Researcher: The target is a DUF6883 domain-containing protein.

Target sequence: MPNFNKATIDPRKLTDYALNPNHPVGGNKAKVFESALGYNQSNASQLMEQIQKNLANTSATLGKADQYGQRYTVDMLIKGPNGKTATVRTGWIIKSGSNTPEMTTLFVK

Starting minibinder: SEEEDRRQRNFIMNMATATRADVKEYVRKKGMKGKILKLYFQIEDVYKKLAKAKKEKDLAEMDELQLEFSELVDALVEQ

Modelled complex:
């Protein structure tokens, strides 16, 4: 993925949604992240660190390009604080007119 | 896991089973942007494709569509 070292993750995407078990839409994602890896709202920053670290060592799959930008998929083996390991699929976009990847989505595969 | 797949399907069904007319009226009544309506219809299209790919046991297509679905849902939530 081009410029992976400049990739950004909005921390609210994790704390308010993907790791929020009470979110009406994201609650199922949050349950899976906790059961599979032991990640939750209290250790969200550790998950963000693992994702950023894995971008340097993991090949990206080229996704669709459209008027909004070029997309990439990065599947990462992550060992969680509960001692278990799972593949986390992350989606990224480099928006048209930008050179910085932004995370679009994540889930335990 | 099959339990995780079932929970995800239930969530998809709730989002995709409303009629387009009901969604359009809801968006207008709440003063939501037309971008939200477009995202909802894109989610519906991906949901139908996922159902077809699952029936055909096309695992590669299911993987691609699951990613697209997750992106669209997350974009809708951020509205």

Modeller: All structures and binding outcomes here are computed, not measured.

Researcher: The first trial is E71Q, in helix 3 of the parent, meaning the best binder so far. The parent cannot be placed reliably on the target, so Glu71 has no known partners. What would you expect?

Modeller: Expect weaker binding, likely. The charge is gone, but placement stays uncertain, so contacts cannot explain the result.

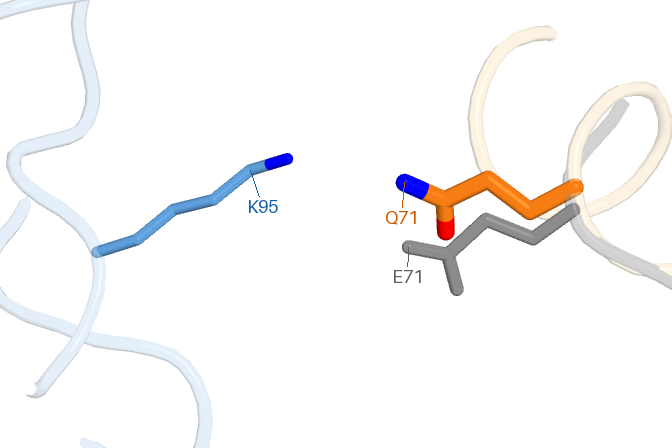
E71Q overlaid near target Lys95, with the old side chain gray, the new orange and target residues blue. Throughout, dashed lines are the polar contacts of just the one model drawn; some don't hold up in repeat predictions, and the text doesn't count them.

Researcher: Does L67M, at another helix 3 position without known partners, make the predicted association less stable?

Modeller: Yes, less stable. Methionine is nonpolar like leucine but more flexible, and no dependable pose emerges.

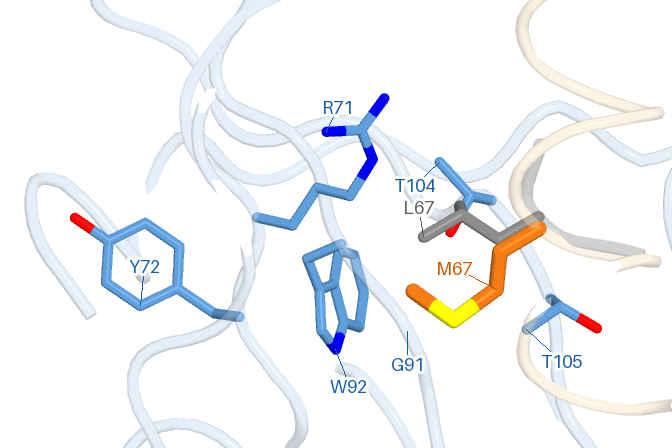
L67M overlaid near target Arg71, Trp92 and Thr105.

Researcher: Rank L67G, which removes that side chain, against the parent.

Modeller: The parent is predicted to bind more strongly. Glycine tends to loosen helices, which may contribute, though the pose is unresolved.

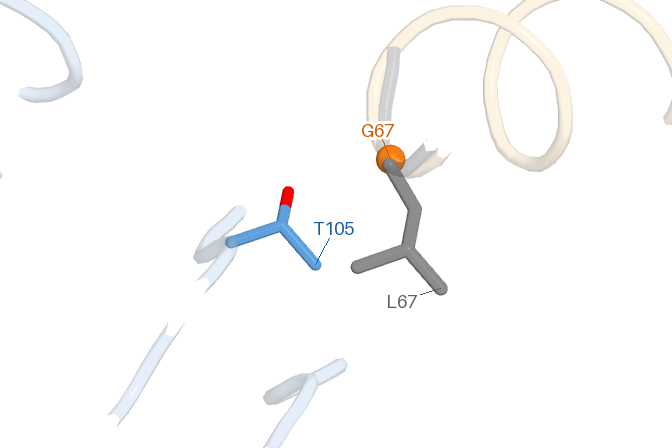
L67G overlaid near target Thr105.

Researcher: Does E71Y with D74L, replacing helix 3 acids of unknown contacts, reduce predicted binding?

Modeller: Yes, it reduces it. The added hydrophobic surface finds no definite site.

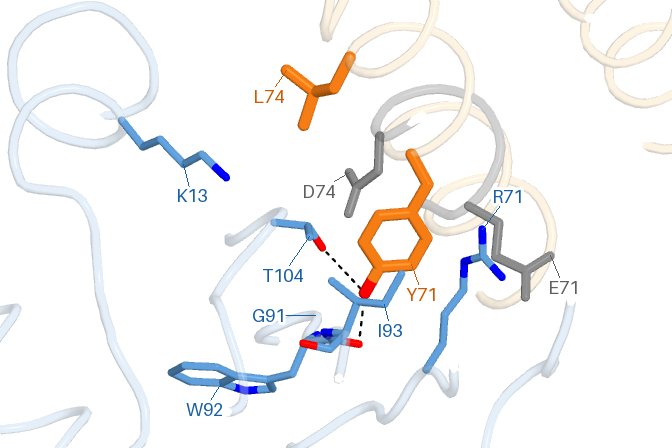
E71Y and D74L overlaid near target Lys13, Trp92 and Thr104.

Researcher: What would you expect from E71R with D74E, reversing one charge and lengthening the other acid?

Modeller: Expect weaker binding, probably. Neither residue has a partner we can trust.

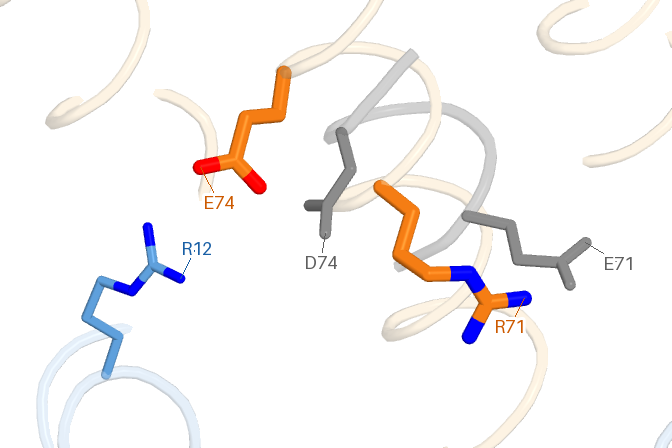
E71R and D74E overlaid near target Arg12.

Researcher: Does L67K with E68A, its equally unplaced neighbour, destabilize the modelled association?

Modeller: Yes, it becomes less stable. Helix 3 grows more positive, and docking remains ambiguous.

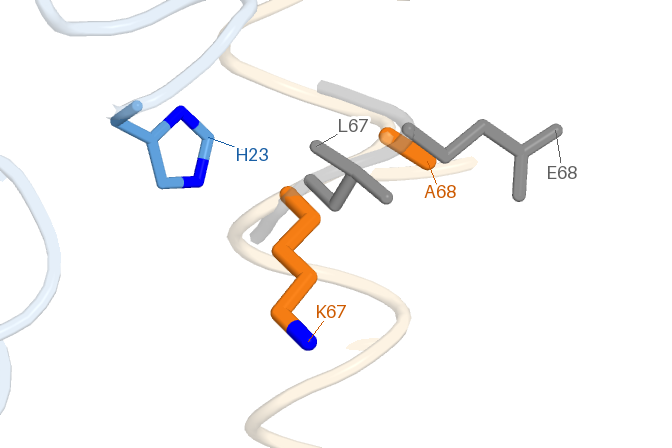
L67K and E68A overlaid near target His23.

Researcher: Glu78, near the end of helix 3, has no assigned contacts either. How does E78Q rank?

Modeller: The parent appears stronger in the prediction. The neutral amide leaves the pose unsettled.

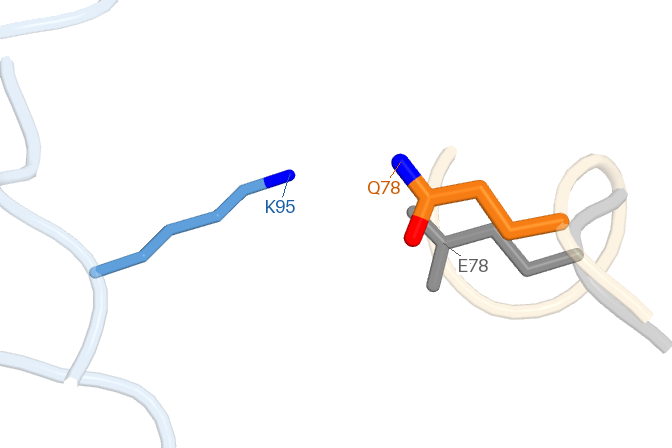
E78Q overlaid near target Lys95.

Researcher: Does L67Y, exchanging the unplaced leucine for an aromatic ring, reduce computed binding?

Modeller: Yes, it does, with no reliable structure to show why.

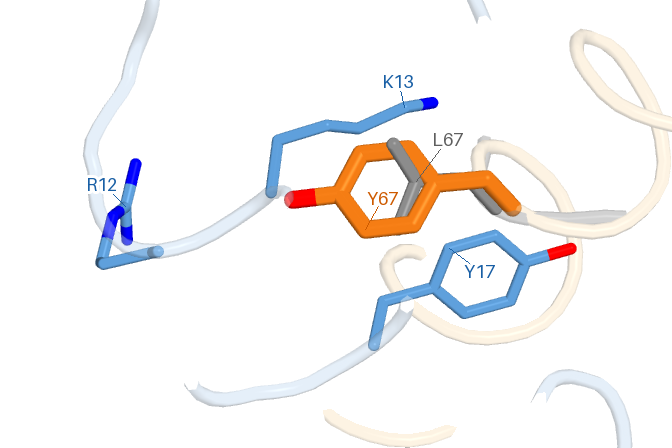
L67Y overlaid near target Arg12, Lys13 and Tyr17.

Researcher: What would you expect if E71R and E78N remove both those acids?

Modeller: Expect weaker binding, likely. The binder still has no clear position.

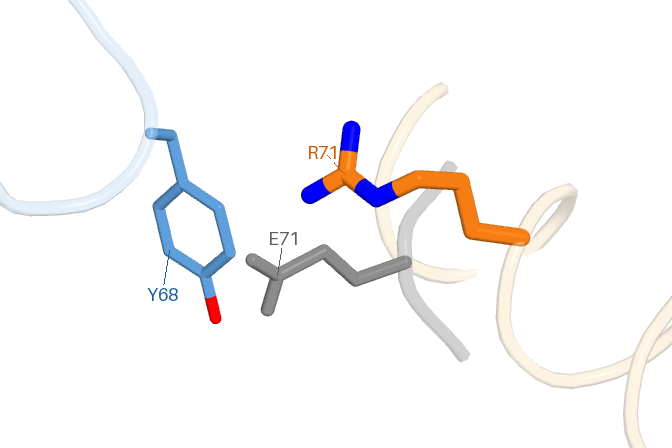
E71R overlaid near target Tyr68.

Researcher: Does E71W, putting a large ring in that glutamate's place, make the predicted association less stable?

Modeller: Yes, less stable. Tryptophan offers a broad packing surface but establishes no trustworthy contact.

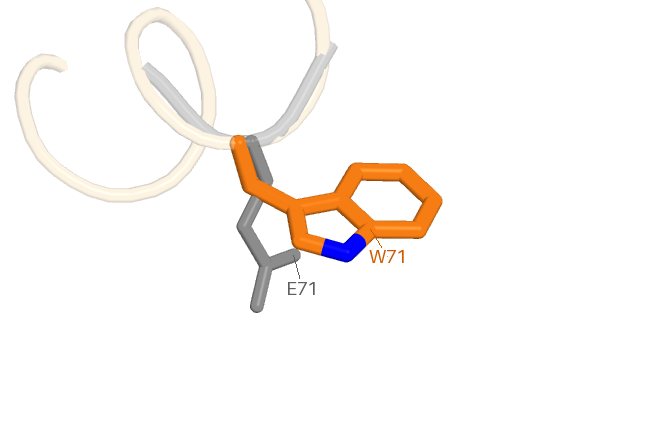
E71W overlaid, with no target residue close enough to draw.

Researcher: Rank E71D with D74N, shortening one unplaced acid and neutralizing the other.

Modeller: The parent is predicted to bind more strongly, and remains the starting sequence. With both poses uncertain, this says little about either position.

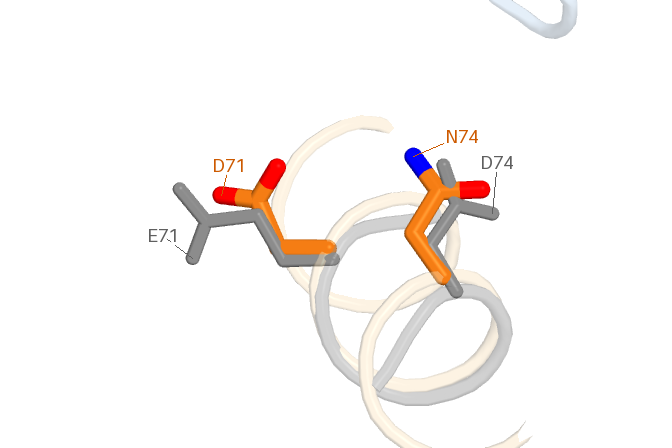
E71D and D74N overlaid, with no target residue close enough to draw.

Researcher: Does E78Y, replacing the unplaced Glu78 with a ring, reduce predicted binding?

Modeller: No, it increases it greatly, and this becomes the parent. A credible pose appears, with binder Tyr78 against Lys13 in a target helix. The ring may help settle the binder by covering lysine's hydrocarbon stem, which glutamine would do less well.

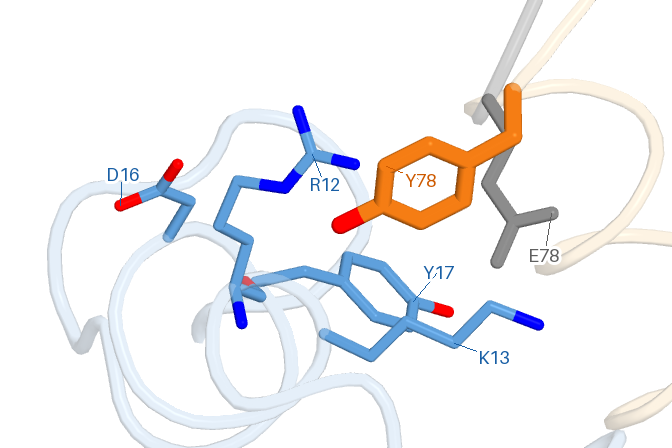
E78Y with target Arg12, Lys13, Asp16 and Tyr17.

Researcher: Next come Q8R and T17S in helix 1. Binder Gln8 has no consistent contact, while Thr17 makes a backbone hydrogen bond to target Asn28. What would you expect?

Modeller: Expect stronger binding, probably, so both replacements carry forward. Binder Ser17 loses that bond, and Arg8 sits near the like-charged target Lys109, so neither explains the gain directly. Elsewhere, binder Phe11 now meets target Val32, and binder Met15 meets Asn28 and Val32. Binder Ala18, Tyr26 and Glu71 lose their packing with target Val25, His23 and Thr105, respectively. Helix 1 may be seated better, but neither replacement can take sole credit.

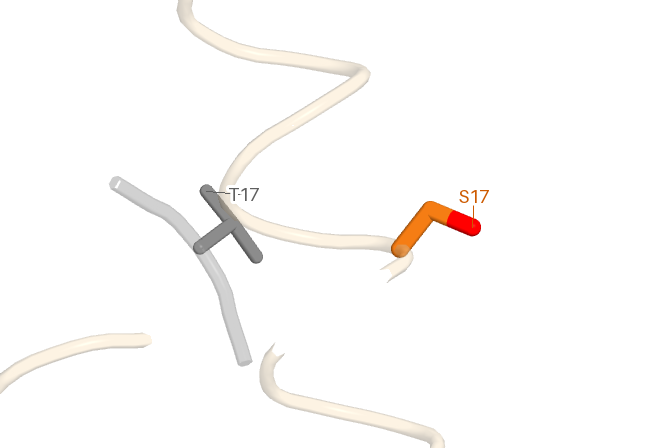
T17S overlaid, with no target residue close enough to draw.

Researcher: Binder Val23, in helix 1, grazes target Val25, and binder Val77, in helix 3, nestles against target Tyr17, His23 and Val25. Does V23I with V77W destabilize the modelled association?

Modeller: Yes, it becomes less stable, so the parent stays. Binder Ile23 still only grazes Val25. Trp77 keeps target Tyr17 and His23 and reaches Arg12 and Lys13, but leaves Val25. Binder Glu71 regains target Thr105, while binder Tyr78 loses its packing with target Tyr17. Tryptophan may be too bulky here, though its effect is not isolated.

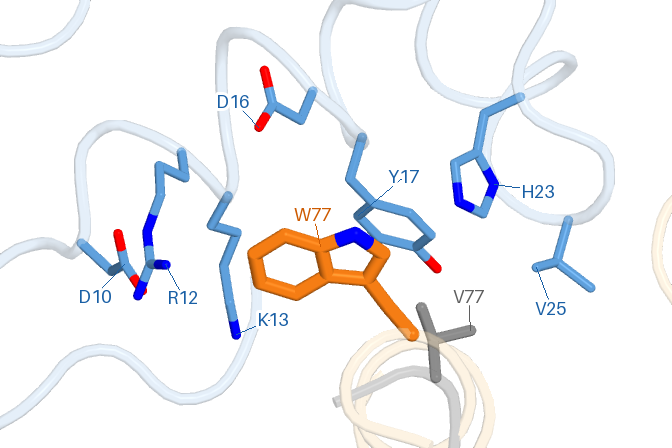
V77W with target Arg12, Lys13, Tyr17, His23 and Val25.

Researcher: Binder Leu67 now rests on Thr73 and Arg89 in the target's strands. Rank L67Q against the parent.

Modeller: The parent is predicted to bind far more strongly. Gln67 merely brushes those residues and target Gly91, Thr104, Thr105 and Phe107. Binder Phe11 also loses target Val32, and binder Ser70 loses its hydrogen bond to target Lys29. A polar amide probably fills this patch poorly, loosening the wider interface.

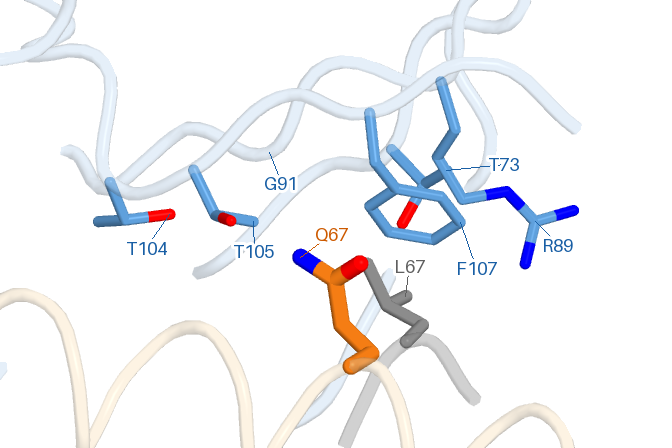
L67Q with target Thr73, Arg89, Thr105 and Phe107.

Researcher: Binder Arg8 lies near target Lys109, and Leu67 against target Thr73 and Arg89. Does R8I with L67E reduce predicted binding?

Modeller: Yes, sharply, so neither is kept. Binder Ile8 has no lasting contact. Glu67 lies against both of leucine's partners, hydrogen-bonding to Thr73 and forming a salt bridge with Arg89, and binder Val73 gains target Val25. However, binder Phe11 and Met15 lose their packing on the target's Asn28–Val32 helix. The new bonds may not repay that loss and the cost of shielding a charge from water. Either replacement could be responsible.

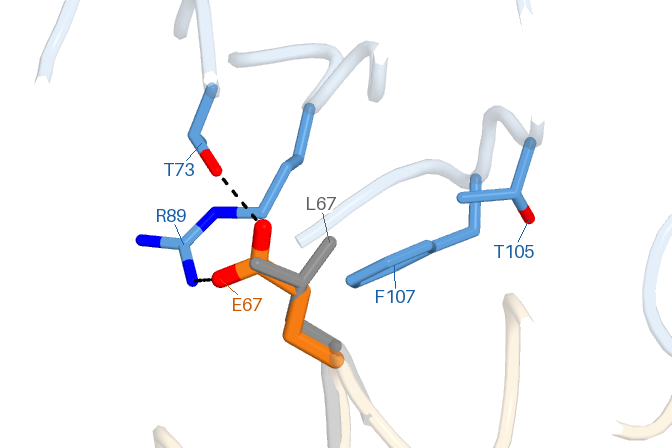
L67E with target Thr73, Arg89, Thr105 and Phe107.

Researcher: Binder Asp63, in helix 3, makes a backbone hydrogen bond to target Arg89, which Leu67 touches along with Thr73. What would you expect from D63Y with L67I?

Modeller: Expect roughly unchanged binding, so the parent stays. Binder Tyr63 keeps the bond and leans against target Lys109. Ile67 retains Arg89 and trades Thr73 for target Phe107. A branched nonpolar residue seems tolerated here, although the two effects could offset each other.

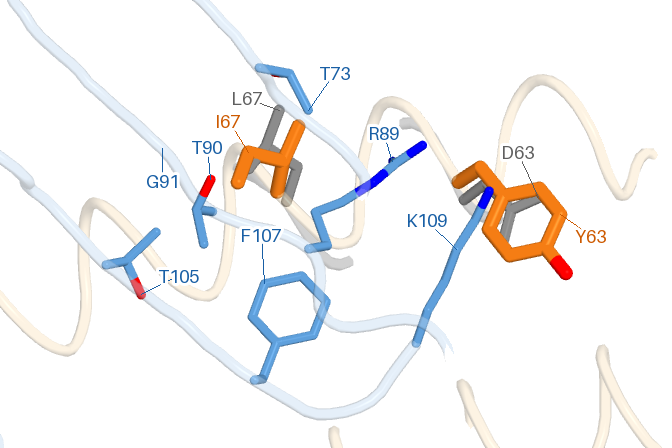
D63Y and L67I with target Thr73, Arg89, Phe107 and Lys109.

Researcher: Binder Met15 lies against target Asn28 and Val32, and Tyr78 against target Lys13 and Tyr17. Does M15Q with Y78E make the predicted association less stable?

Modeller: No, it becomes more stable, and both are kept. Binder Gln15 only skims Asn28 and Val32, but Glu78 forms a salt bridge with target Lys13. Binder Asp74 now pairs with that lysine too, and binder Glu71 settles against target Thr105. Charge pairing may explain the gain, though the replacements are not separated. Glu78 is also the starting residue, so its value apparently depends on the rest of the binder.

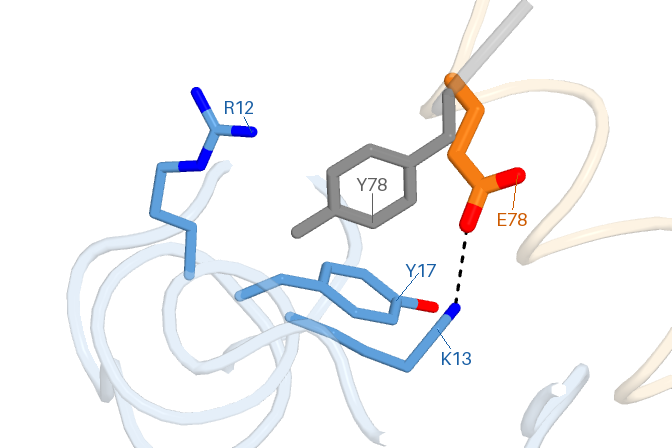
Y78E with target Arg12, Lys13 and Tyr17.

Researcher: Which design is best overall?

Modeller: This last one, with a confident pose and far stronger predicted binding than the start. Its net replacements, Q8R, M15Q and T17S, all lie in helix 1.

Final sequence: SEEEDRRRRNFIMNQASATRADVKEYVRKKGMKGKILKLYFQIEDVYKKLAKAKKEKDLAEMDELQLEFSELVDALVEQ

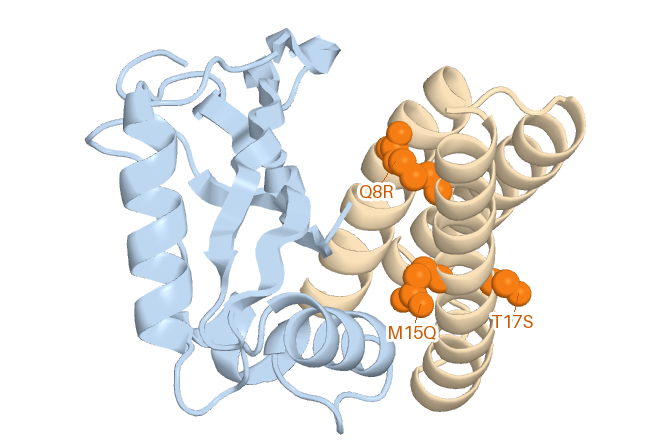
The final complex, target pale blue and binder pale orange, with side chains differing from the start as orange spheres.

Researcher: What does this target want from a binder?

Modeller: The predictions favor an interface carried mainly by helix 3. The best-supported preference is a branched nonpolar residue at binder position 67, against target Thr73, Arg89 and Phe107. Compact Val77 fits target Tyr17, His23 and Val25. Acids at binder 74 and 78 pair with target Lys13, and Asp74 also engages Lys29, Tyr17 and Thr105.

Between these, binder Ser70 hydrogen-bonds to target Lys29 and Thr105, and binder Glu71 to target Thr104. Binder Gln66 rests against target Phe107, and binder Asp63 makes the backbone bond to Arg89. From helix 1, aromatic Phe11 covers target Val32, Tyr26 covers target Pro24 and Val25, and Asp22 hydrogen-bonds to target Asn28. These roles come from the modelled pose rather than isolated replacements.

The predictions argue against glutamine at binder 67 and, less certainly, glutamate there or a bulky ring at 77. They also discourage trading helix 1 packing for an attractive salt bridge at 67.